Notebook: point mutations in a 70-residue minibinder against an ImmA/IrrE family metallo-endopeptidase

The target is the ImmA/IrrE family metallo-endopeptidase from Enterococcus cecorum, possibly a single domain of it.

Target sequence: MNKALIDELIEKLVKECGTRDPFKIARQKNIIVLEEPLKEIKGYYNKIKRIQMIHINDELEYFERMFVCAHELGHALLHPNDQTNKLSTYSTVSTLKKEGEANYFATNLIVDGTVMWEIENPTNEQIMNFYGIPREMERFINR

Starting binder sequence: SELRRRMLEKVDEVLAGYSGDDVPDLRIALEAVVKQTLQENTPAEQRQMLADGSFVAALEATAERANAPQ

The predicted pose of the binder on its target:
């Protein structure tokens, strides 16, 4: 995983868009975000006629909705031509790397270290609870 | 709803300017703009966008991006 390139992308996005909100960033990047019934699927990314789309399960709670949107935005920006109809379509090392990159992107887009400085030396658990980061994403938190 | 129907009529009007094998895919993309617009805006905002032409402009911009040379 090329963390430095992903960190640079996040910094550029936040500067250009003025926000860390993945829904607002997607809007400014002309990526259509649809919240719709997806049953057991949490979300997915696809592209039709060069139009990028993010699909999010309309039953997700607030924090999971934000994380899933950020994860799919990661695919839209890092892997634009690797469209799938679910979170993971392939069981290869390349596919696992790309999922890790999307998770790293999502975690570090949502976590704003400047807001957290009011909590002197916050633990990863405090960060994850404050921003609604899934437990399995702890390894992606930049310290 | 009445606002959804009016928006879908605008999709048909924009699509009338396009032909070819990929028109069905273009329709899917434009109908996604309808869904997005309904989700992001109140009914009053939706009526305003239909009245001032900004909804049609959004459809046209999407269609141009879909057919842009790459």
């Amino acid at each position: 995983m090329n963390k430095a390139l992903i960190d640079e992308l996040i910094e550029k996005l936040v500067k250009e868009c003025g926000t860390r909100d993945p829904f607002k960033i997607a809007r400014q990047k002309n990526i259509i975000v649809l919240e719709e019934p997806l049953k057991e699927i949490k979300g997915y990314y696809n592209k039709i006629k060069r139009i990028q789309m993010i699909h999010i399960n309309d039953e997700l709670e607030y924090f999971e909705r934000m994380f899933v949107c950020a994860h799919e935005l990661g695919h839209a920006l890092l892997h634009p031509n690797d469209q799938t109809n679910k979170l993971s379509t392939y069981s290869t090392v390349s596919t696992l790397k790309k999922e890790g990159e999307a998770n790293y992107f999502a975690t570090n887009l949502i976590v704003d270290g400047t807001v957290m400085w009011e909590i002197e030396n916050p633990t990863n658990e405090q960060i994850m609870n404050f921003y609604g980061i899934p437990r399995e994403m702890e390894r992606f938190i930049n310290r | 709803s009445e606002l959804r129907r009016r928006m879908l009529e605008k999709v048909d009007e924009v699509l009338a300017g396009y032909s070819g094998d990929d028109v069905p895919d273009l329709r899917i993309a434009l109908e996604a703009v309808v869904k997005q617009t309904l989700q992001e805006n109140t009914p009053a905002e939706q009526r305003q966008m239909l009245a001032d032409g900004s909804f049609v402009a959004a459809l046209e911009a999407t269609a141009e991006r879909a057919n842009a040379p790459q």

Every structure and every effect on binding described here was computed, and none has been checked at the bench.

Round 1. The starting design served as the parent sequence, and A66→D/N67→V changed two neighbours near the end of the binder's helix 4. Following A66→D/N67→V, this binder was predicted to bind the target far more weakly. In the parent, A66 sat against target K49 and I51 and made a hydrogen bond from its own backbone to R50, while N67 hydrogen-bonded to K49. The double mutant gave no reliable placement on the target, so its new contacts could not be read. One possible reason is that D66 put a charged group where A66 had rested against the greasy I51, but the two mutations were not separated. The parent sequence was kept.

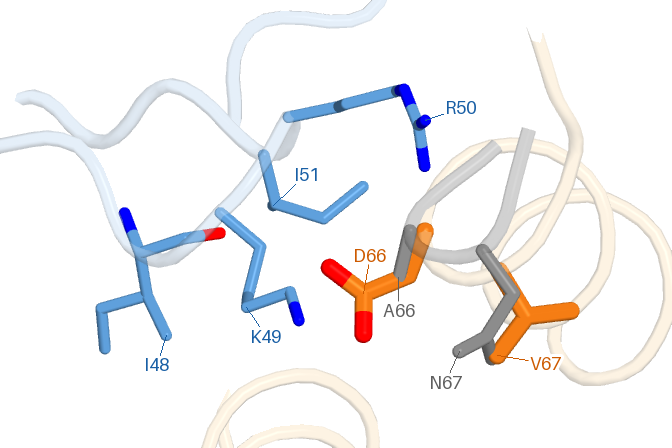
Close-up of A66→D/N67→V, with the old side chains in gray, the new ones in orange and target residues I48, K49, R50 and I51 in blue. Throughout, dashed lines are the polar contacts of just the one model drawn; the text counts only contacts that most of the models share.

Round 2. L26→Q fell on helix 2 of the binder. For binding to the target, L26→Q was predicted to be detrimental. Both L26 and Q26 made only marginal contact with target K49. Elsewhere, binder K35 gained a salt bridge with target E36, while N67 lost its hydrogen bond to K49. The direct contacts at position 26 therefore explain little; the swap of a greasy side chain for a polar one may have mattered in some way they do not show. The parent sequence stayed as it was.

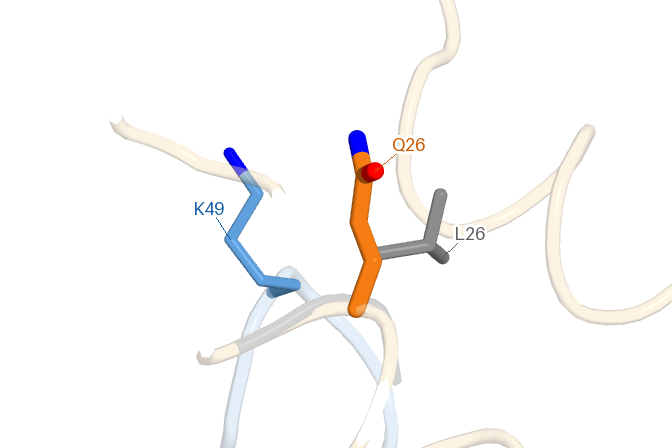
Close-up of L26→Q beside target residue K49.

Round 3. N67→A tested the end of helix 4 with a single mutation. Here N67→A lowered predicted binding. N67 had hydrogen-bonded to target K49; A67 had no lasting contact with the target. The likely reason is simple: alanine's small, nonpolar side chain cannot replace that hydrogen bond. N67 was retained in the parent sequence.

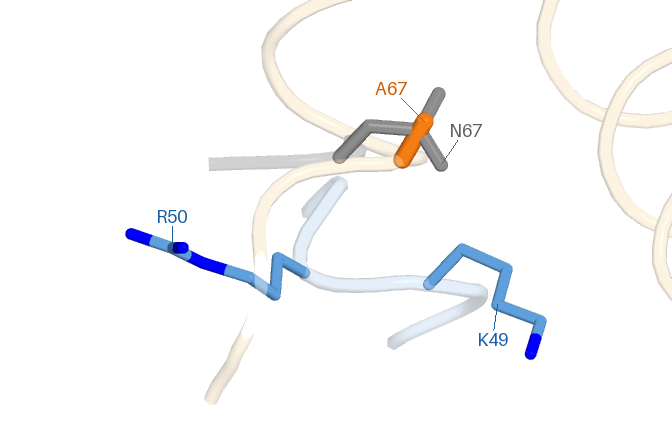
Close-up of N67→A, with target residues K49 and R50.

Round 4. V23→I/A66→F paired a position on helix 2 with one on helix 4. The outcome of V23→I/A66→F was a predicted gain in binding to the target. Position 23 had no lasting target contact before or after. F66 still lay against target K49 and I51, though the backbone hydrogen bond to R50 was gone, as was N67's bond to K49. Binder Q36 gained a hydrogen bond to the backbone of target V33, and E40 now also lay against R27. A plausible reason is that the large aromatic ring of F66 covered I51 better than alanine had, but the pair was never split, so I23 may have contributed. Both mutations were carried forward, making I23 and F66 part of the parent sequence.

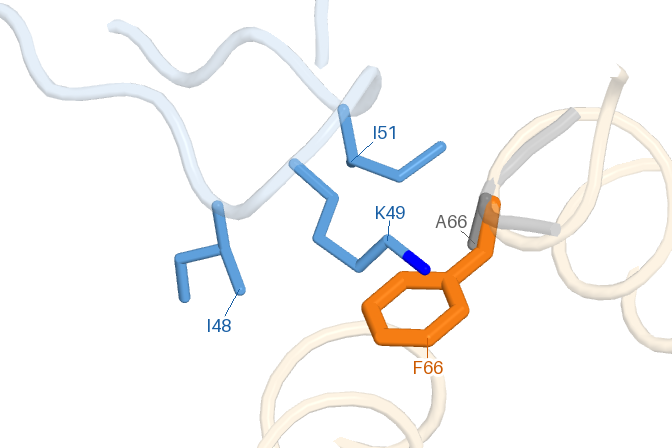
Close-up of A66→F, with target residues I48, K49 and I51.

Round 5. E40→H changed an acidic residue on helix 2. Under E40→H, predicted affinity for the target went down. E40 had formed a salt bridge with target R27 and rested against it. H40 made only marginal contact with R27, V33 and E35, and Q36 also lost its contact with R27, while Q39 settled against E35. The probable cause is the loss of a negative charge facing a positive one. E40 stayed in the parent sequence.

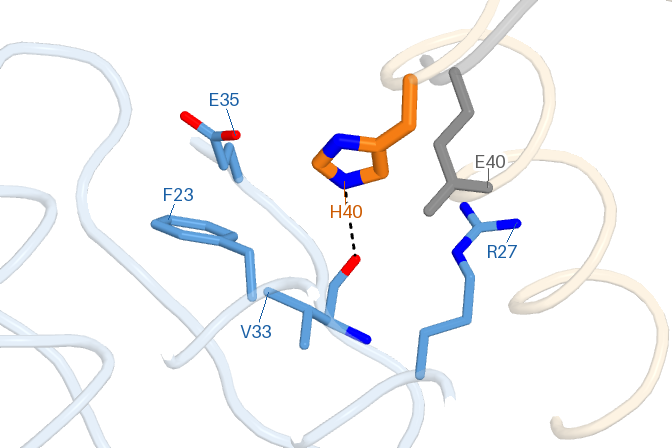
Close-up of E40→H, with target residues F23, R27, V33 and E35.

Round 6. P69→W altered the loop after helix 4. The P69→W variant's predicted affinity for the target decreased. Proline and tryptophan alike made only slight contact with target R50. Further off, Q36 lost its contact with R27 and Q39 gained one with E35. These small shifts do not account for the result, beyond showing that a large aromatic side chain found no useful partner here. P69 was kept.

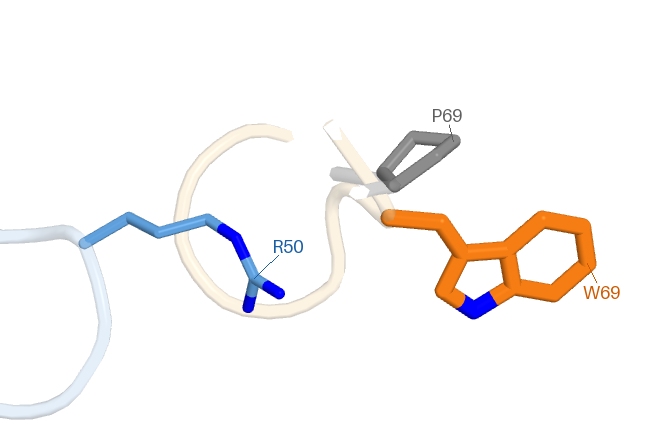
Close-up of P69→W beside target residue R50.

Round 7. F66→L replaced the phenylalanine now present on helix 4. Following F66→L, this binder was predicted to bind the target far more weakly. L66 touched the same target residues as F66, K49 and I51. Nearby, R65 lost its contact with N30, while A68 came to rest on R50. Since leucine is also greasy, the likely difference is its smaller size and lack of an aromatic ring, though the contacts alone would not foretell so large a drop. F66 remained.

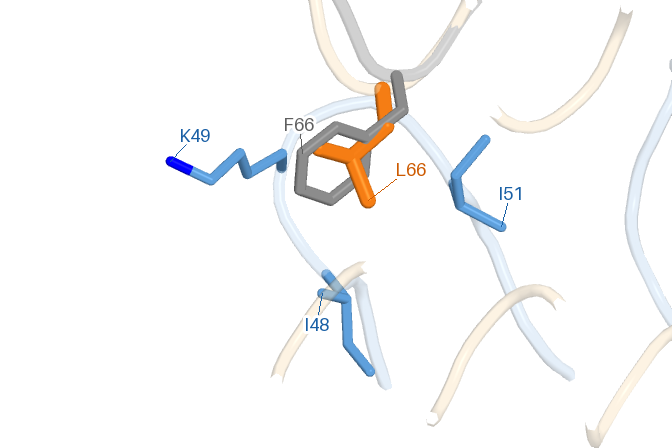
Close-up of F66→L, with target residues I48, K49 and I51.

Round 8. K35→T/A68→E joined a helix 2 position to one in the loop after helix 4. For binding to the target, K35→T/A68→E was predicted to be detrimental. T35 still lay against target L34, as K35 had. E68 kept the backbone hydrogen bond to R50 and added side-chain contact with it. Meanwhile, Q36 lost both its contact with R27 and its hydrogen bond to the backbone of V33. An acidic residue beside R50 looks favorable on charge, so the shorter, uncharged T35 may be the weak point, but the two effects cannot be told apart. Neither mutation was carried forward.

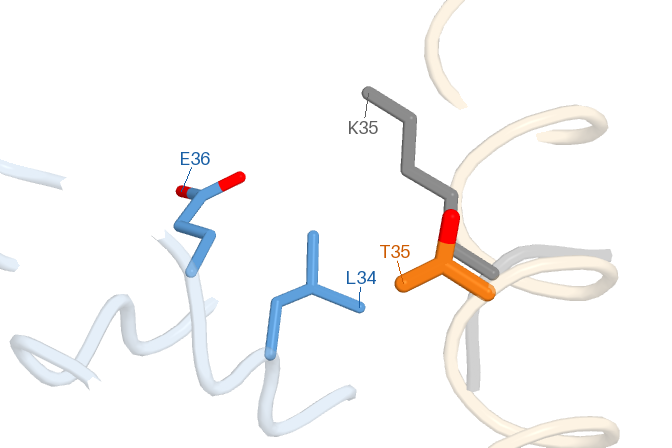
Close-up of K35→T, with target residues L34 and E36.

Round 9. A29→I/Q70→R enlarged a helix 2 side chain and changed the binder's last residue. Here A29→I/Q70→R kept predicted binding about steady. A29 had touched only target I51, whereas I29 reached I48, I51 and M53. Position 70 stayed in marginal contact with R50. Against the gain at 29, I28 lost I48, A32 exchanged M53 for L34, and T62 lost I51. The new greasy contacts were probably offset by those lost around them. The parent sequence kept A29 and Q70.

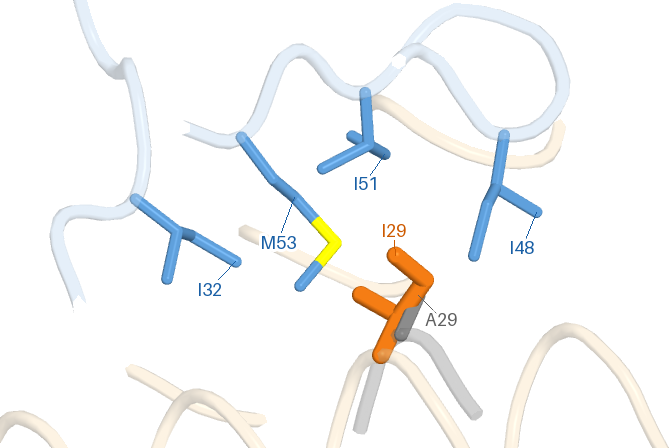
Close-up of A29→I, with target residues I32, I48, I51 and M53.

Round 10. A29→W put the largest natural side chain at the same helix 2 position. The outcome of A29→W was a large predicted loss of binding to the target. A29 had rested on target I51, but the tryptophan variant had no dependable placement, so no new contacts can be described. The likeliest explanation is sheer bulk, too much for a site where alanine had fitted closely. A29 was kept.

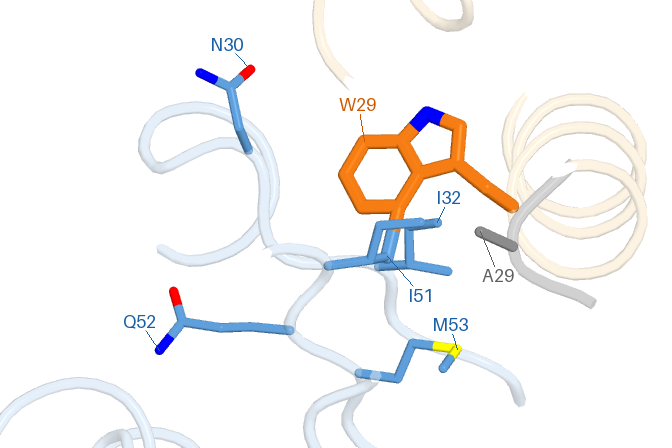
Close-up of A29→W, with target residues N30, I32, I51, Q52 and M53.

Round 11. R65→Y replaced a basic residue on helix 4. Under R65→Y, predicted affinity for the target fell sharply. R65 had contacted target N30 and I51; Y65 kept I51 but exchanged N30 for R50. On helix 2, Q36 gave up the backbone of V33 for a hydrogen bond to R27, and E40 lost its packing against R27. Tyrosine is shorter than arginine and carries no charge, which may be why it could not hold N30. R65 stayed in the parent sequence.

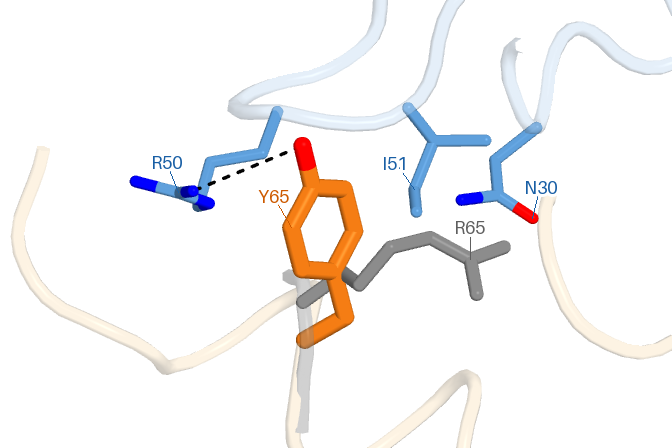
Close-up of R65→Y, with target residues N30, R50 and I51.

Round 12. Q36→Y placed an aromatic residue in the middle of the helix 2 contact. The Q36→Y variant's predicted affinity for the target increased. Q36 had touched target R27 and I32 and hydrogen-bonded to the backbone of V33. Y36 lay against I32 and V33 and hydrogen-bonded to R27, while Q39 took up a hydrogen bond to the backbone of V33. E40 lost its packing on R27 and came near E35, which has the same charge. Tyrosine probably suited the site by joining a greasy ring to a polar hydroxyl. Y36 joined I23 and F66 in the parent sequence.

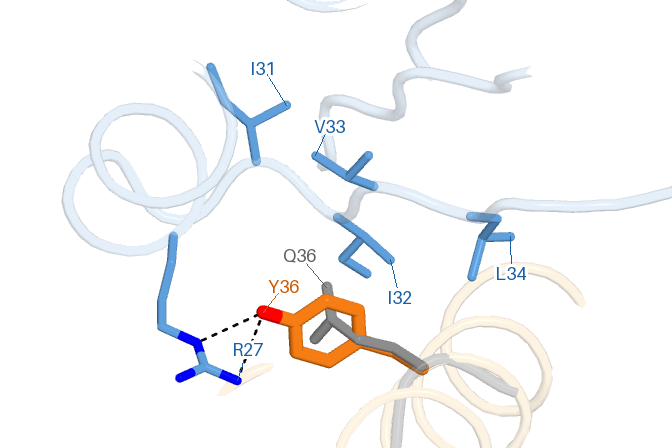
Close-up of Q36→Y, with target residues R27, I31, I32, V33 and L34.

Round 13. A58→Q changed a helix 4 residue. Following A58→Q, this binder was predicted to bind the target about as strongly as before. Neither side chain had a lasting target contact, which fits a small effect. However, the model also lost Y36's hydrogen bond to R27 and E40's salt bridge with R27, and the contacts do not explain why this carried no predicted cost. A58 was kept.

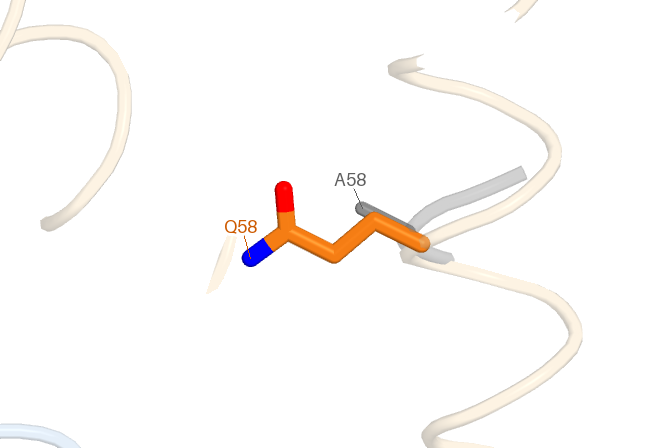
Close-up of A58→Q, where no target residue is close enough to be drawn.

Round 14. A29→V returned to helix 2 with a side chain between alanine and isoleucine in size. For binding to the target, A29→V was predicted to be beneficial. A29 had touched target I51; V29 reached both I48 and I51, although A32 lost its contact with I32. The modest added greasy surface is a likely reason, filling more of the site without tryptophan's bulk. V29 was carried forward with I23, Y36 and F66.

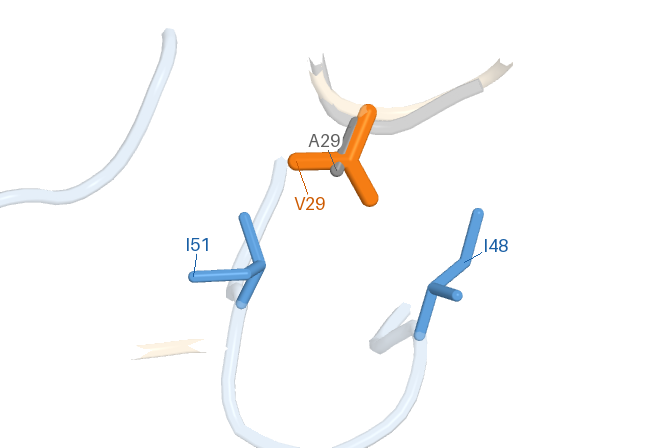
Close-up of A29→V, with target residues I48 and I51.

Round 15. D25→W exchanged a small acidic residue on helix 2 for a large aromatic one. Here D25→W greatly lowered predicted binding. Both residues contacted target I48, but with tryptophan the binder shifted on the target and I28 lost its own contact with I48. The bulk of W25 probably forced that shift. D25 was kept.

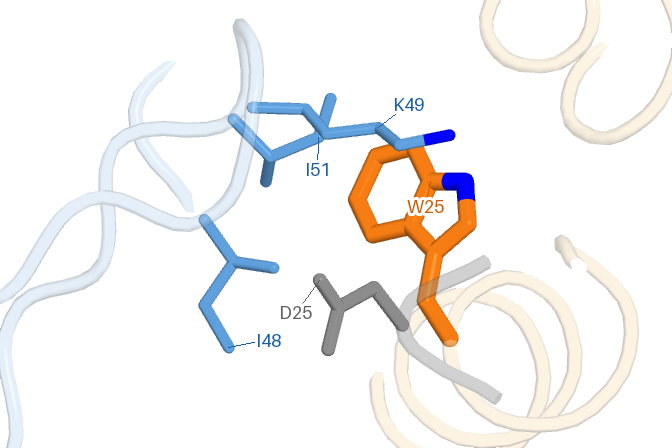
Close-up of D25→W, with target residues I48, K49 and I51.

Round 16. I28→M/K35→L changed two helix 2 residues. The outcome of I28→M/K35→L was a large predicted loss of binding to the target. M28 still rested on target I48, as I28 had. K35 had lain against L34, but L35 scarcely reached it. Leucine is shorter than lysine and lacks its charge, which may have hurt, yet the share due to each mutation is unknown. I28 and K35 both stayed.

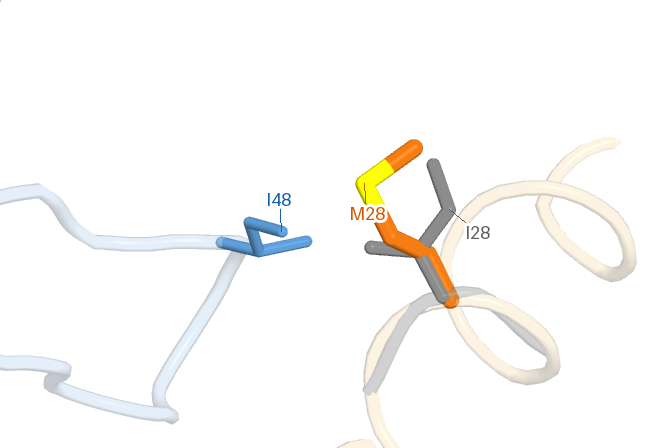
Close-up of I28→M beside target residue I48.

Round 17. D22→F/Y36→F placed phenylalanine at two helix 2 positions. Under D22→F/Y36→F, predicted affinity for the target went down. D22 had formed a salt bridge with target K49, and F22 made no lasting contact. F36 still lay against I32 and touched R27, but it lost the hydrogen bond Y36 had made to R27. Both changes removed polar partners for basic target residues, a likely reason for the drop, though neither was tested alone. D22 and Y36 remained in the parent sequence.

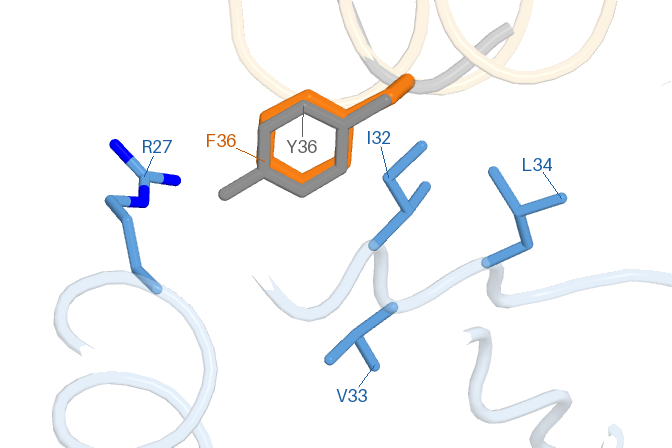
Close-up of Y36→F, with target residues R27, I32, V33 and L34.

The best design overall carried V23→I/A29→V/Q36→Y/A66→F and was predicted to bind far more strongly than the starting design.

Best binder sequence: SELRRRMLEKVDEVLAGYSGDDIPDLRIVLEAVVKYTLQENTPAEQRQMLADGSFVAALEATAERFNAPQ

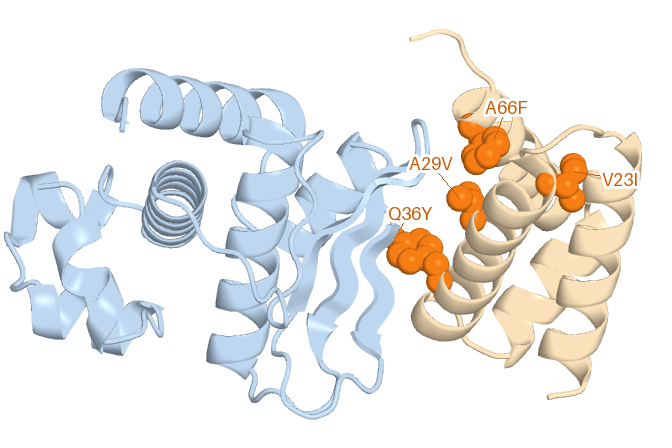
The whole final complex, with the target in pale blue, the binder in pale orange and the side chains that differ from the start as orange spheres.

What this target wants from a binder, as far as the predictions go, is a greasy centre with charged and polar groups around it. Helix 2 and helix 4 of the binder carry the interface. At position 29, facing target I48 and I51, the predictions favor a mid-sized greasy side chain: valine helped, isoleucine was neutral when paired with Q70→R, and tryptophan was strongly disfavored. At position 66, against K49 and I51, they favor phenylalanine over leucine; its advantage over alanine was seen only alongside V23→I. Position 36 favors tyrosine, which covers I32 and can hydrogen-bond to R27.

Around that centre, an acidic residue at 40 suits R27, and R65 is worth keeping beside N30 and I51. D22 probably helps by pairing with K49, and K35 by lying along L34, but both were changed only in combination. N67 mattered in the starting design, yet its bond to K49 was absent from the improved model with F66, so it may be dispensable there. The predictions advise against tryptophan at 25, 29 or 69, and against giving up charges that face R27 or K49 without a replacement.